# Substitutions in a nanobody against a DUF86 domain-containing protein

Our target was a DUF86 domain-containing protein: MKNQDIFLIDILDSLEKIEFYAEKGKDSFFQSSLIQDGIIRNLEIIGEATNRLDPSFHSLYPEIDWRGLISLRNILIHQYHRVDLNLIWSFVLKDIPELKEKIQVIHDKQRSSMH

The starting nanobody, numbered sequentially rather than by an antibody scheme: QVQLQESGGGLVQAGGSLRLSCAAAGRSALIFVMGWFRQAPGKEREFVGTMRWLVGSTYYADSVKGRFIISRDNAKNTVYLQMNSLKPEDTAVYYCAASVDELRSPSEADYWGQGTQVTVSS

This is the structural model for those sequences.
């Protein structure tokens, strides 16, 4: 079992949780600190798992801004009081579904190349 | 404070190709969108295409769809506009723009480049 695969699974799990928390829509997101915290925590988990992937793995899949995901986690941990929730919601709505699709493709490729 | 610098403009014959570059110095690590607008003489600045930076999702104006391709180099914080099958009506000053959220109209841009001239001769 490859160490990279474990971190990809962690990313996929967190992406699914974000989509689940977001499914009640924009109004529920802005009205519920529980939903907000759940989404933000899983964005942090994604950045942490991304940081544990090898730099060579990042280079193999340049279609994803891996450094951006790590930087987002760092902002959320250190400056979350200043993060605009409208930007978080826009990211969840517009970027998370495609990120999940691309990570799933990458994960499938890693499984196909296993011995 | 994002600073945008375009390059790659010039004179090209109809049917030709040209590749524009836009380097983004000081790009924010928050959610980020980059794209291209253009302004022909006597006309308003119009949308050409945009890319969401994280995964590279693109959207294009109908007038350029299929002919123009936006791409990026994450290591250089640079977005590209590959312009193929150029027509005289593509003649304009091309502007790179960036936004923290949406970028479909000029009013949504948070940052602008200085512009680069593209001239397509018949």
């Amino acid at each position: 079992m490859k160490n990279q695969d474990i971190f990809l699974i962690d990313i996929l799990d967190s992406l699914e949780k974000i989509e689940f928390y977001a499914e009640k829509g924009k109004d529920s997101f802005f009205q519920s600190s529980l939903i907000q915290d759940g989404i933000i925590r899983n964005l942090e988990i994604i950045g942490e798992a991304t940081n544990r992937l090898d730099p060579s793995f990042h280079s193999l899949y340049p279609e994803i801004d891996w450094r951006g995901l790590i930087s987002l986690r760092n902002i959320l941990i250190h400056q979350y009081h200043r993060v605009d929730l409208n930007l978080i919601w826009s990211f969840v709505l517009k970027d998370i579904p495609e990120l999940k699709e691309k990570i799933q493709v990458i994960h499938d490729k890693q499984r196909s190349s296993m011995h | 404070q994002v600073q945008l610098q375009e390059s790659g403009g010039g004179l090209v014959q109809a049917g030709g190709s040209l590749r524009l570059s836009c380097a983004a110095a000081g790009r924010s690590a928050l959610i980020f969108v980059m794209g291209w607008f253009r302004q022909a003489p006597g006309k308003e600045r119009e949308f050409v295409g945009t890319m969401r930076w994280l995964v590279g999702s693109t959207y294009y104006a109908d007038s350029v769809k299929g002919r123009f391709i936006i791409s990026r180099d994450n290591a250089k914080n640079t977005v590209y506009l590959q312009m193929n099958s150029l027509k005289p009506e593509d003649t304009a000053v091309y502007y790179c723009a960036a936004s923290v959220d949406e970028l479909r109209s000029p009013s949504e841009a948070d940052y602008w480049g200085q512009g680069t001239q593209v001239t397509v001769s018949s």

Every structure and every change in binding described here was computed, not measured.

## The CDR1 and CDR2 contacts

We began with L30→M, in the binder's CDR1. With it in place, predicted binding fell. L30 had rested against the target's I75, and with methionine the complex could not be placed reliably. Both side chains are hydrophobic, and the contacts did not explain the loss.

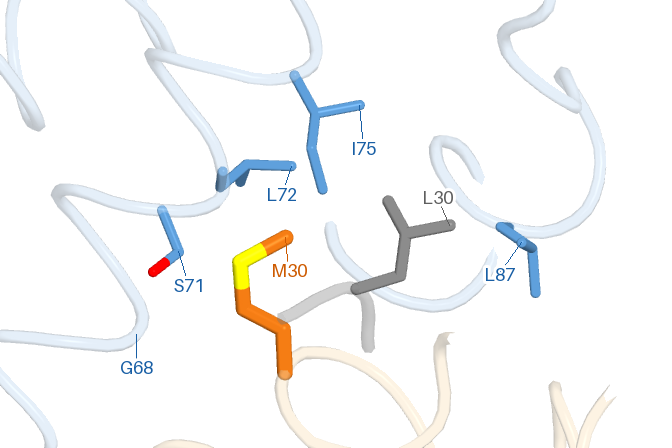
L30→M, with the old side chain in gray, the new one in orange and target residues, including S71, I75 and L87, in blue. Only one of the repeated predictions is pictured each time, with dashes for its possible hydrogen bonds; the description keeps to bonds found in a majority of the models.

The next candidate was R52→H + V55→A + S57→Y, all in CDR2. Against the template, meaning the best design so far, the predicted outcome was a loss. R52 had formed a salt bridge with target D95, V55 had nestled against target E98, L99 and K102, and S57 had hydrogen-bonded to that same E98. No dependable pose emerged, perhaps because charge and shape had changed together.

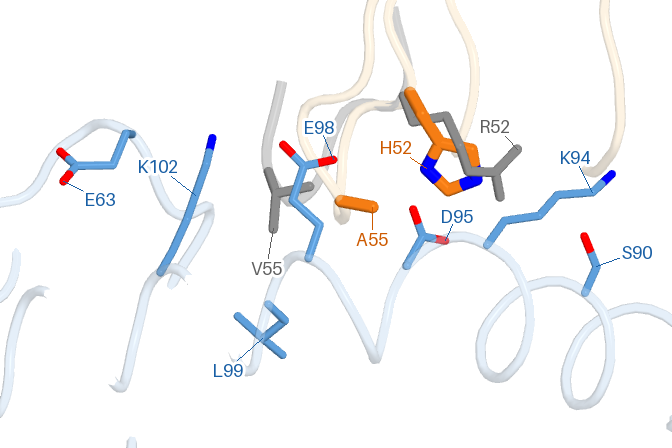
V55→A and R52→H, overlaid on the template's pose, near target K94, D95, E98 and L99.

## CDR1, CDR3 and the surface around target L87

Then came A29→D + L30→M + D101→I + P106→V, spanning CDR1 and CDR3. On the prediction, this candidate plausibly bound better, and it became the template. Position 101 traded a hydrogen bond to target S90 and a salt bridge to target K94 for packing against target N86 and L87, the latter a natural partner for isoleucine. A29 had touched target S71, whereas D29 grazed target I75, against which M30 also rested. Position 106 had no lasting contact either way, and binder R27 lost its salt bridge to target D65.

Notice that L30→M, unfavorable alone, was carried forward here. No single substitution could claim the gain.

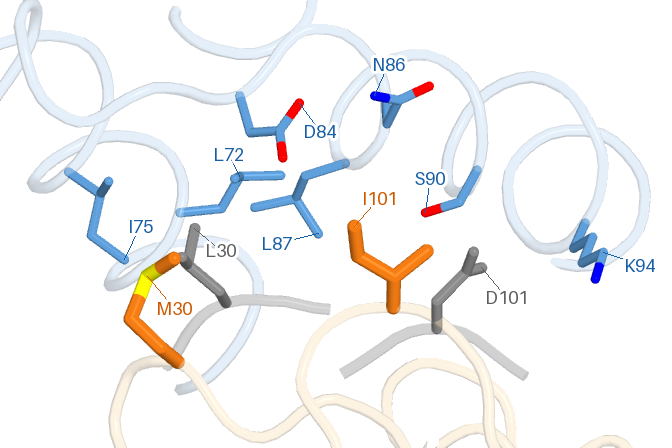
D101→I and L30→M, with target I75, N86, L87, S90 and K94.

D29→N + F32→D + V55→A, in CDR1 and CDR2, probably impaired binding severely, as modelled. The candidate had no trustworthy pose, so only the old contacts offered clues. F32 had lain against target F91, an aromatic neighbor poorly suited to aspartate. Alanine at 55 offered less surface to target E98, L99 and K102, while position 29 lost its charge near target I75.

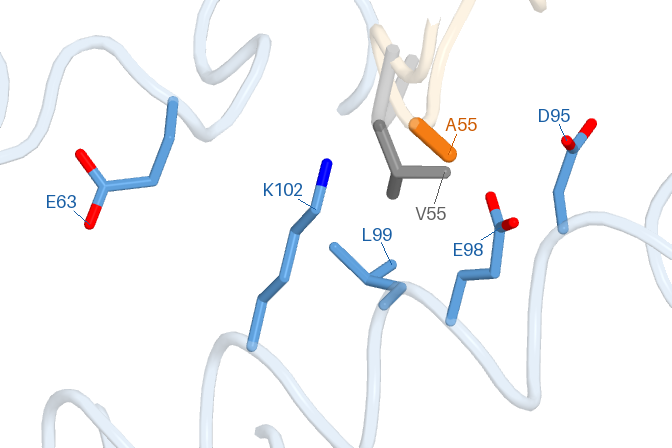
V55→A, with target E98, L99 and K102.

## CDR2 along the target helix

With S57→L in place in CDR2, predicted binding rose, and this candidate became the template. Serine had by now only brushed target K94 and E98, while leucine settled against E98. Why would leucine suit a glutamate? A charged side chain still has a hydrocarbon stem, and covering it may have supplied the gain.

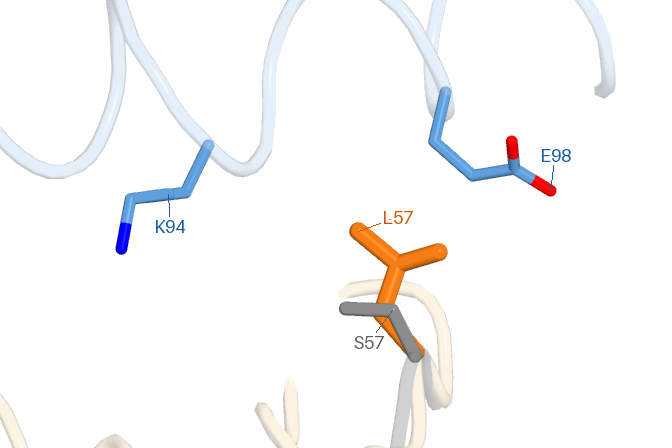
S57→L, with target K94 and E98.

For R52→F + L54→V, in the same loop, the computed outcome was a large loss against the template. R52 had paired with target D95. L54 had made a backbone-to-backbone hydrogen bond with target D65 and fitted against target G68, L69 and F91. The new arrangement was uncertain, but phenylalanine cannot form a salt bridge, and the shorter valine may have filled leucine's space poorly.

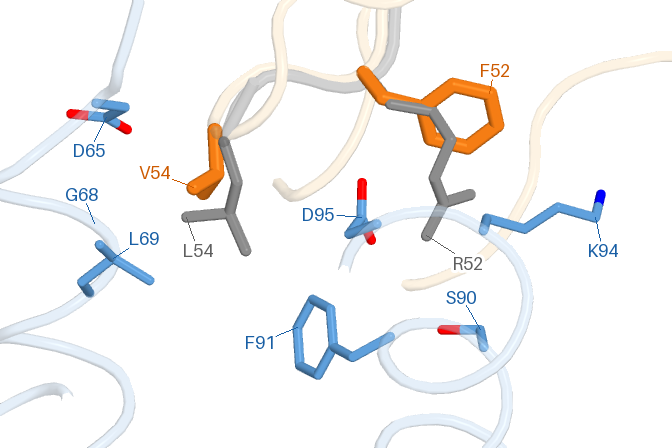
L54→V and R52→F, overlaid on the template's pose, near target D65, L69, F91 and D95.

## Binder position 56 and the edge of CDR3

Next was G56→S + V100→A + S105→R, across CDR2 and CDR3. By the calculation, it plausibly bound far worse. Neither 56 nor 105 held a steady contact before or after, yet the whole binder shifted. V100 had leaned on target L87, whereas A100 only skimmed target I75, Q79 and R82. CDR1 found new contacts with target S71 and N74, but binder M30, R52 and W53 lost their packing against target I75, K94 and D65, respectively.

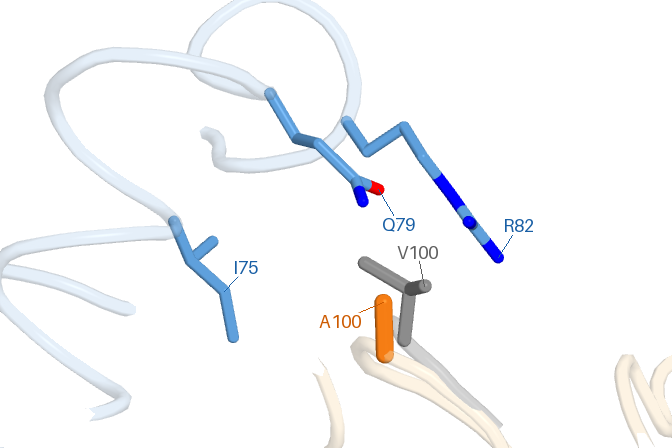
V100→A, with the template overlaid on the new pose, near target I75, Q79 and R82.

And G56→S alone? The prediction was that it probably impaired binding greatly. Like the glycine, the serine found no stable partner. Binder W53 and L57 lost their packing on target D65 and E98, and the binder's framework R72 exchanged a hydrogen bond to the target's E63 backbone for a salt bridge with D65. Replacing flexible glycine may have disturbed the loop in this particular background.

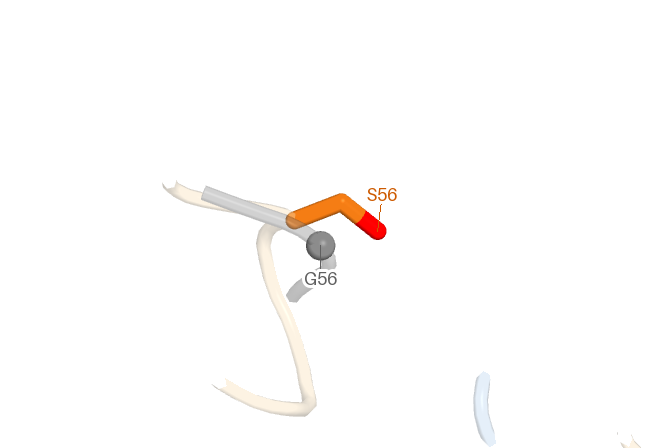
G56→S, with the template overlaid on the new pose and no target residue close enough to draw.

With G56→S + V100→A + R104→T in place, predicted binding rose, giving us a new template. This time S56 hydrogen-bonded to the backbone of target E63, and A100 stayed lightly in touch with target L87. In the binder's framework, R72 gained a hydrogen bond to the target's P62 backbone, while N74 switched from that backbone to target D65.

R104 had sat near target K94, positive beside positive, and T104 made no regular contact. Relieving that repulsion was a reasonable explanation, since both other S56 candidates had kept R104. However, R104→T was never tested alone.

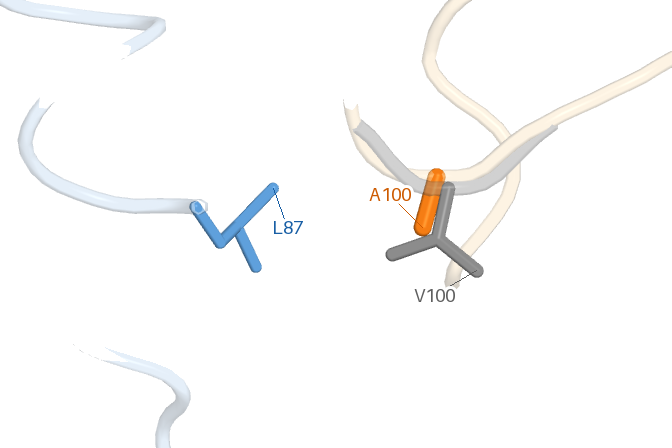
V100→A, with target L87.

## Charged residues in CDR2 and CDR3

For R52→W + Y59→N + A100→S + E102→D, the modelled outcome relative to the template was a heavy loss. R52 and E102 had formed salt bridges with target D95 and K94, while Y59 and A100 had made glancing contacts with target K94 and L87. No pose could be assigned with confidence. Tryptophan removed the charge for one bridge, and the shorter aspartate may have strained the other.

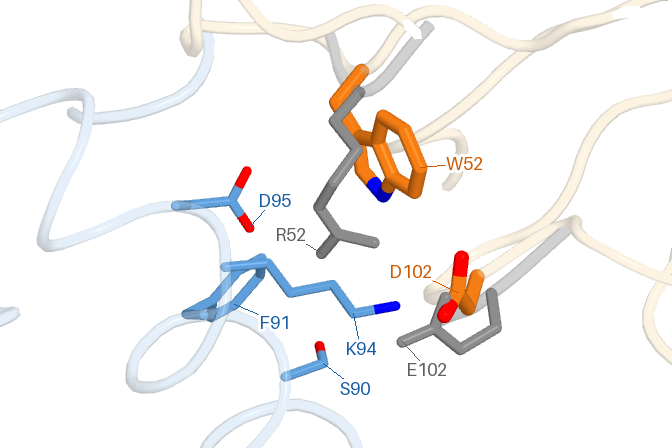
R52→W and E102→D, overlaid on the template's pose, near target S90, F91, K94 and D95.

With E108→D in CDR3, the candidate plausibly bound about the same, as predicted, and the template stayed. Neither acid engaged the target consistently, so shortening the side chain seemed to matter little, although binder D29 did settle against target I75.

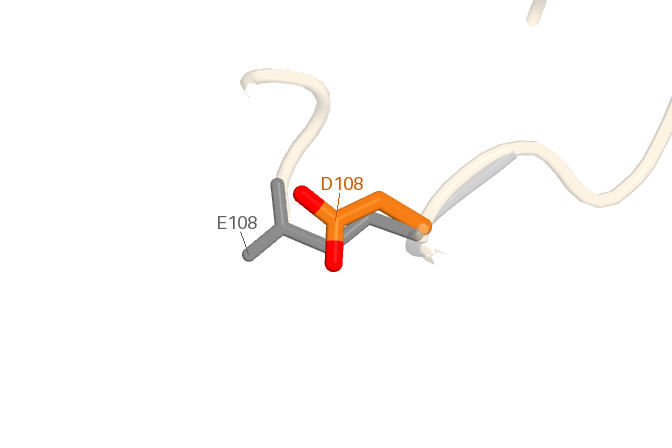
E108→D, with no target residue close enough to draw.

## CDR2 between target E98 and the D65 loop

L57→Q probably impaired binding sharply, according to the computation. Leucine had lain against target E98, and glutamine scarcely reached it. Binder R52 also lost its packing on target D95, and binder N74 its hydrogen bond to target D65. Leucine had now outperformed two polar residues, suggesting that this position favored a hydrophobic side chain.

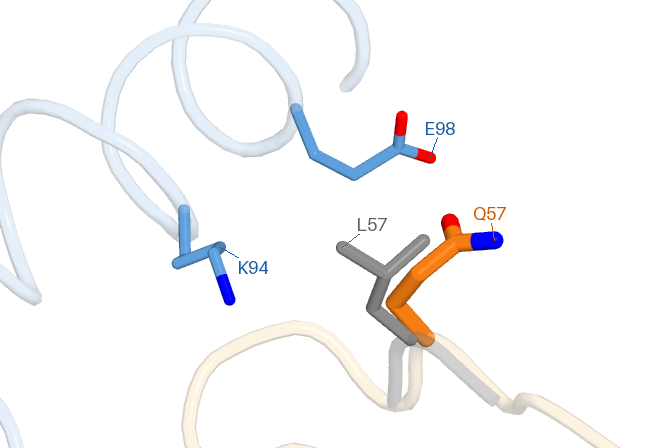
L57→Q, with target K94 and E98.

With S56→R in place, predicted binding fell. Serine's hydrogen bond to the target's E63 backbone gave way to one with the P62 backbone, plus packing against E63. But binder W53 and L57 lost their packing on target D65 and E98, just as with G56→S alone. The new contacts apparently did not repay the disturbance to the neighbors.

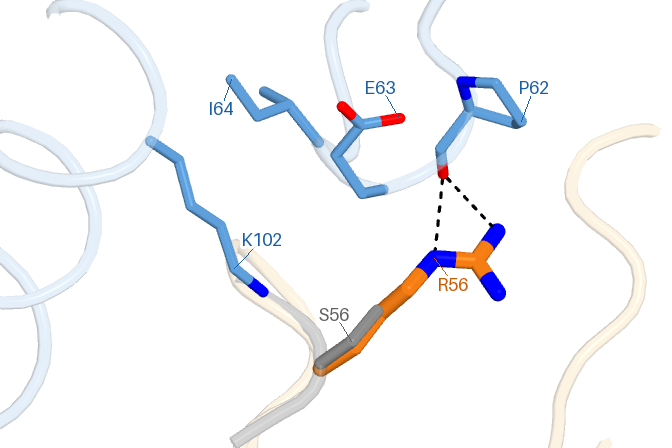
S56→R, with target P62, E63, I64 and K102.

For W53→Y, the computed comparison with the template showed a loss. Tryptophan had covered target D65, which the smaller tyrosine hardly met. Binder R72 gained a salt bridge to D65 but gave up its hydrogen bonds to the target backbone at P62 and E63. The broader ring may have helped seat this part of the interface.

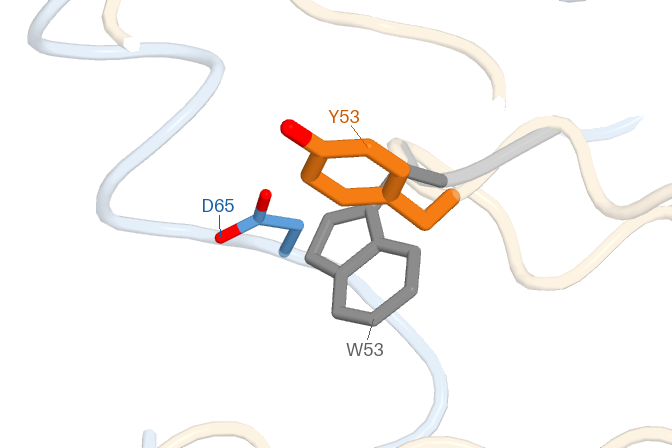
W53→Y, with target D65.

## CDR1 and its neighboring loops

With S28→T + S105→R, in CDR1 and CDR3, the candidate plausibly bound better in the prediction, and both substitutions entered the template. Neither position held on to the target before or after. Elsewhere, binder D29 gained packing on target I75, binder R27 approached the like-charged target R82, and binder L57 lost its packing on target E98. These mixed changes did not explain the gain.

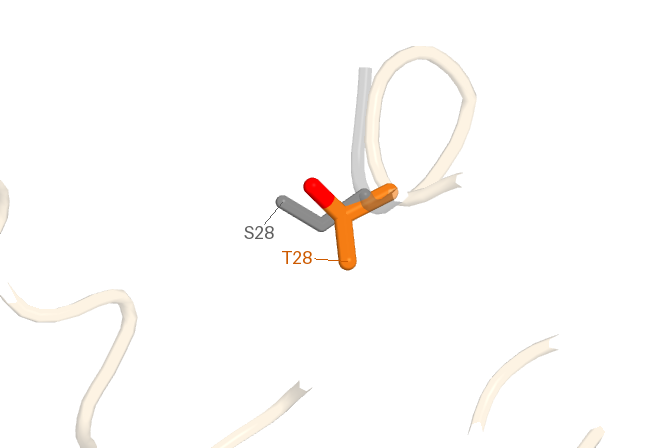
S28→T, with no target residue close enough to draw.

M30→W + W53→V + L54→E + E102→Q, touching all three loops, probably impaired binding badly, as modelled, and left the pose unresolved. M30 had fitted against target I75 and R82, where tryptophan may have been too bulky. Valine removed the ring over target D65, and glutamate put a charge where L54 had met the target's hydrophobic L69 and F91. E102 had only grazed target S90 and K94. The loss could not be assigned to any one substitution.

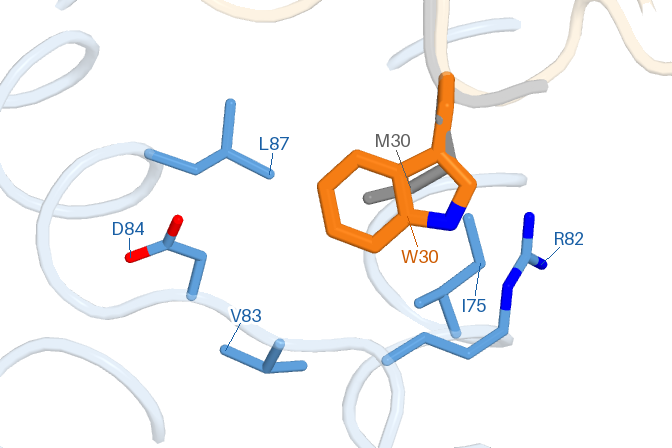
M30→W, overlaid on the template's pose, near target I75, R82 and L87.

## The whole interface

The best design was the template carrying S28→T + A29→D + L30→M + G56→S + S57→L + V100→A + D101→I + R104→T + S105→R + P106→V. Its predicted binding was far better than the starting design's, and its interface was modelled with confidence.

Its sequence: QVQLQESGGGLVQAGGSLRLSCAAAGRTDMIFVMGWFRQAPGKEREFVGTMRWLVSLTYYADSVKGRFIISRDNAKNTVYLQMNSLKPEDTAVYYCAASAIELTRVSEADYWGQGTQVTVSS

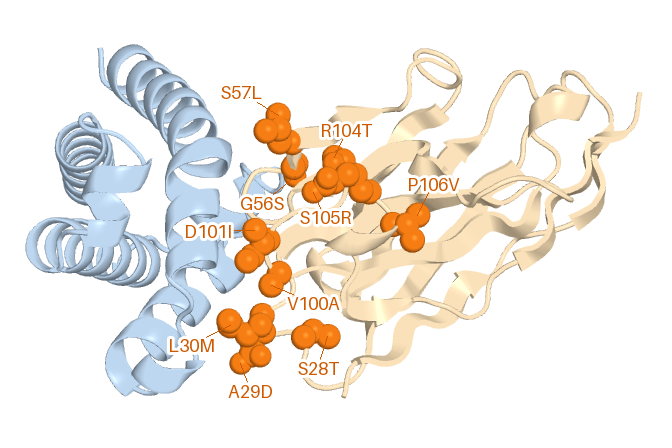
The final complex, with the target in pale blue, the binder in pale orange and side chains that differ from the start as orange spheres.

So what did this target want? In the binder's CDR2, the predictions favored arginine at 52 for target D95, a broad aromatic ring at 53 over target D65, leucine at 54 against target G68, L69 and F91, and valine at 55 beside target E98 and L99. Of these, only 53 was tested alone. Leucine was preferred at 57, even though its packing did not persist. Binder S56, R72 and N74 supplied hydrogen bonds along the target's P62 to R67 stretch, though serine at 56 was favored only in combination.

In CDR1 and CDR3, the favored design set hydrophobic side chains against hydrophobic surface: M30 on target I75, F32 on target L87 and F91, and I101 beside target N86 and L87. Binder D29 added a salt bridge to target R82.

The predictions argued against a polar residue at 57, a smaller ring at 53 and arginine at 56. More tentatively, because the substitutions came in groups, they disfavored removing the charge at 52, putting acids at 32 or 54, trimming 55 to alanine, and keeping a positive charge at 104 beside the target's K94.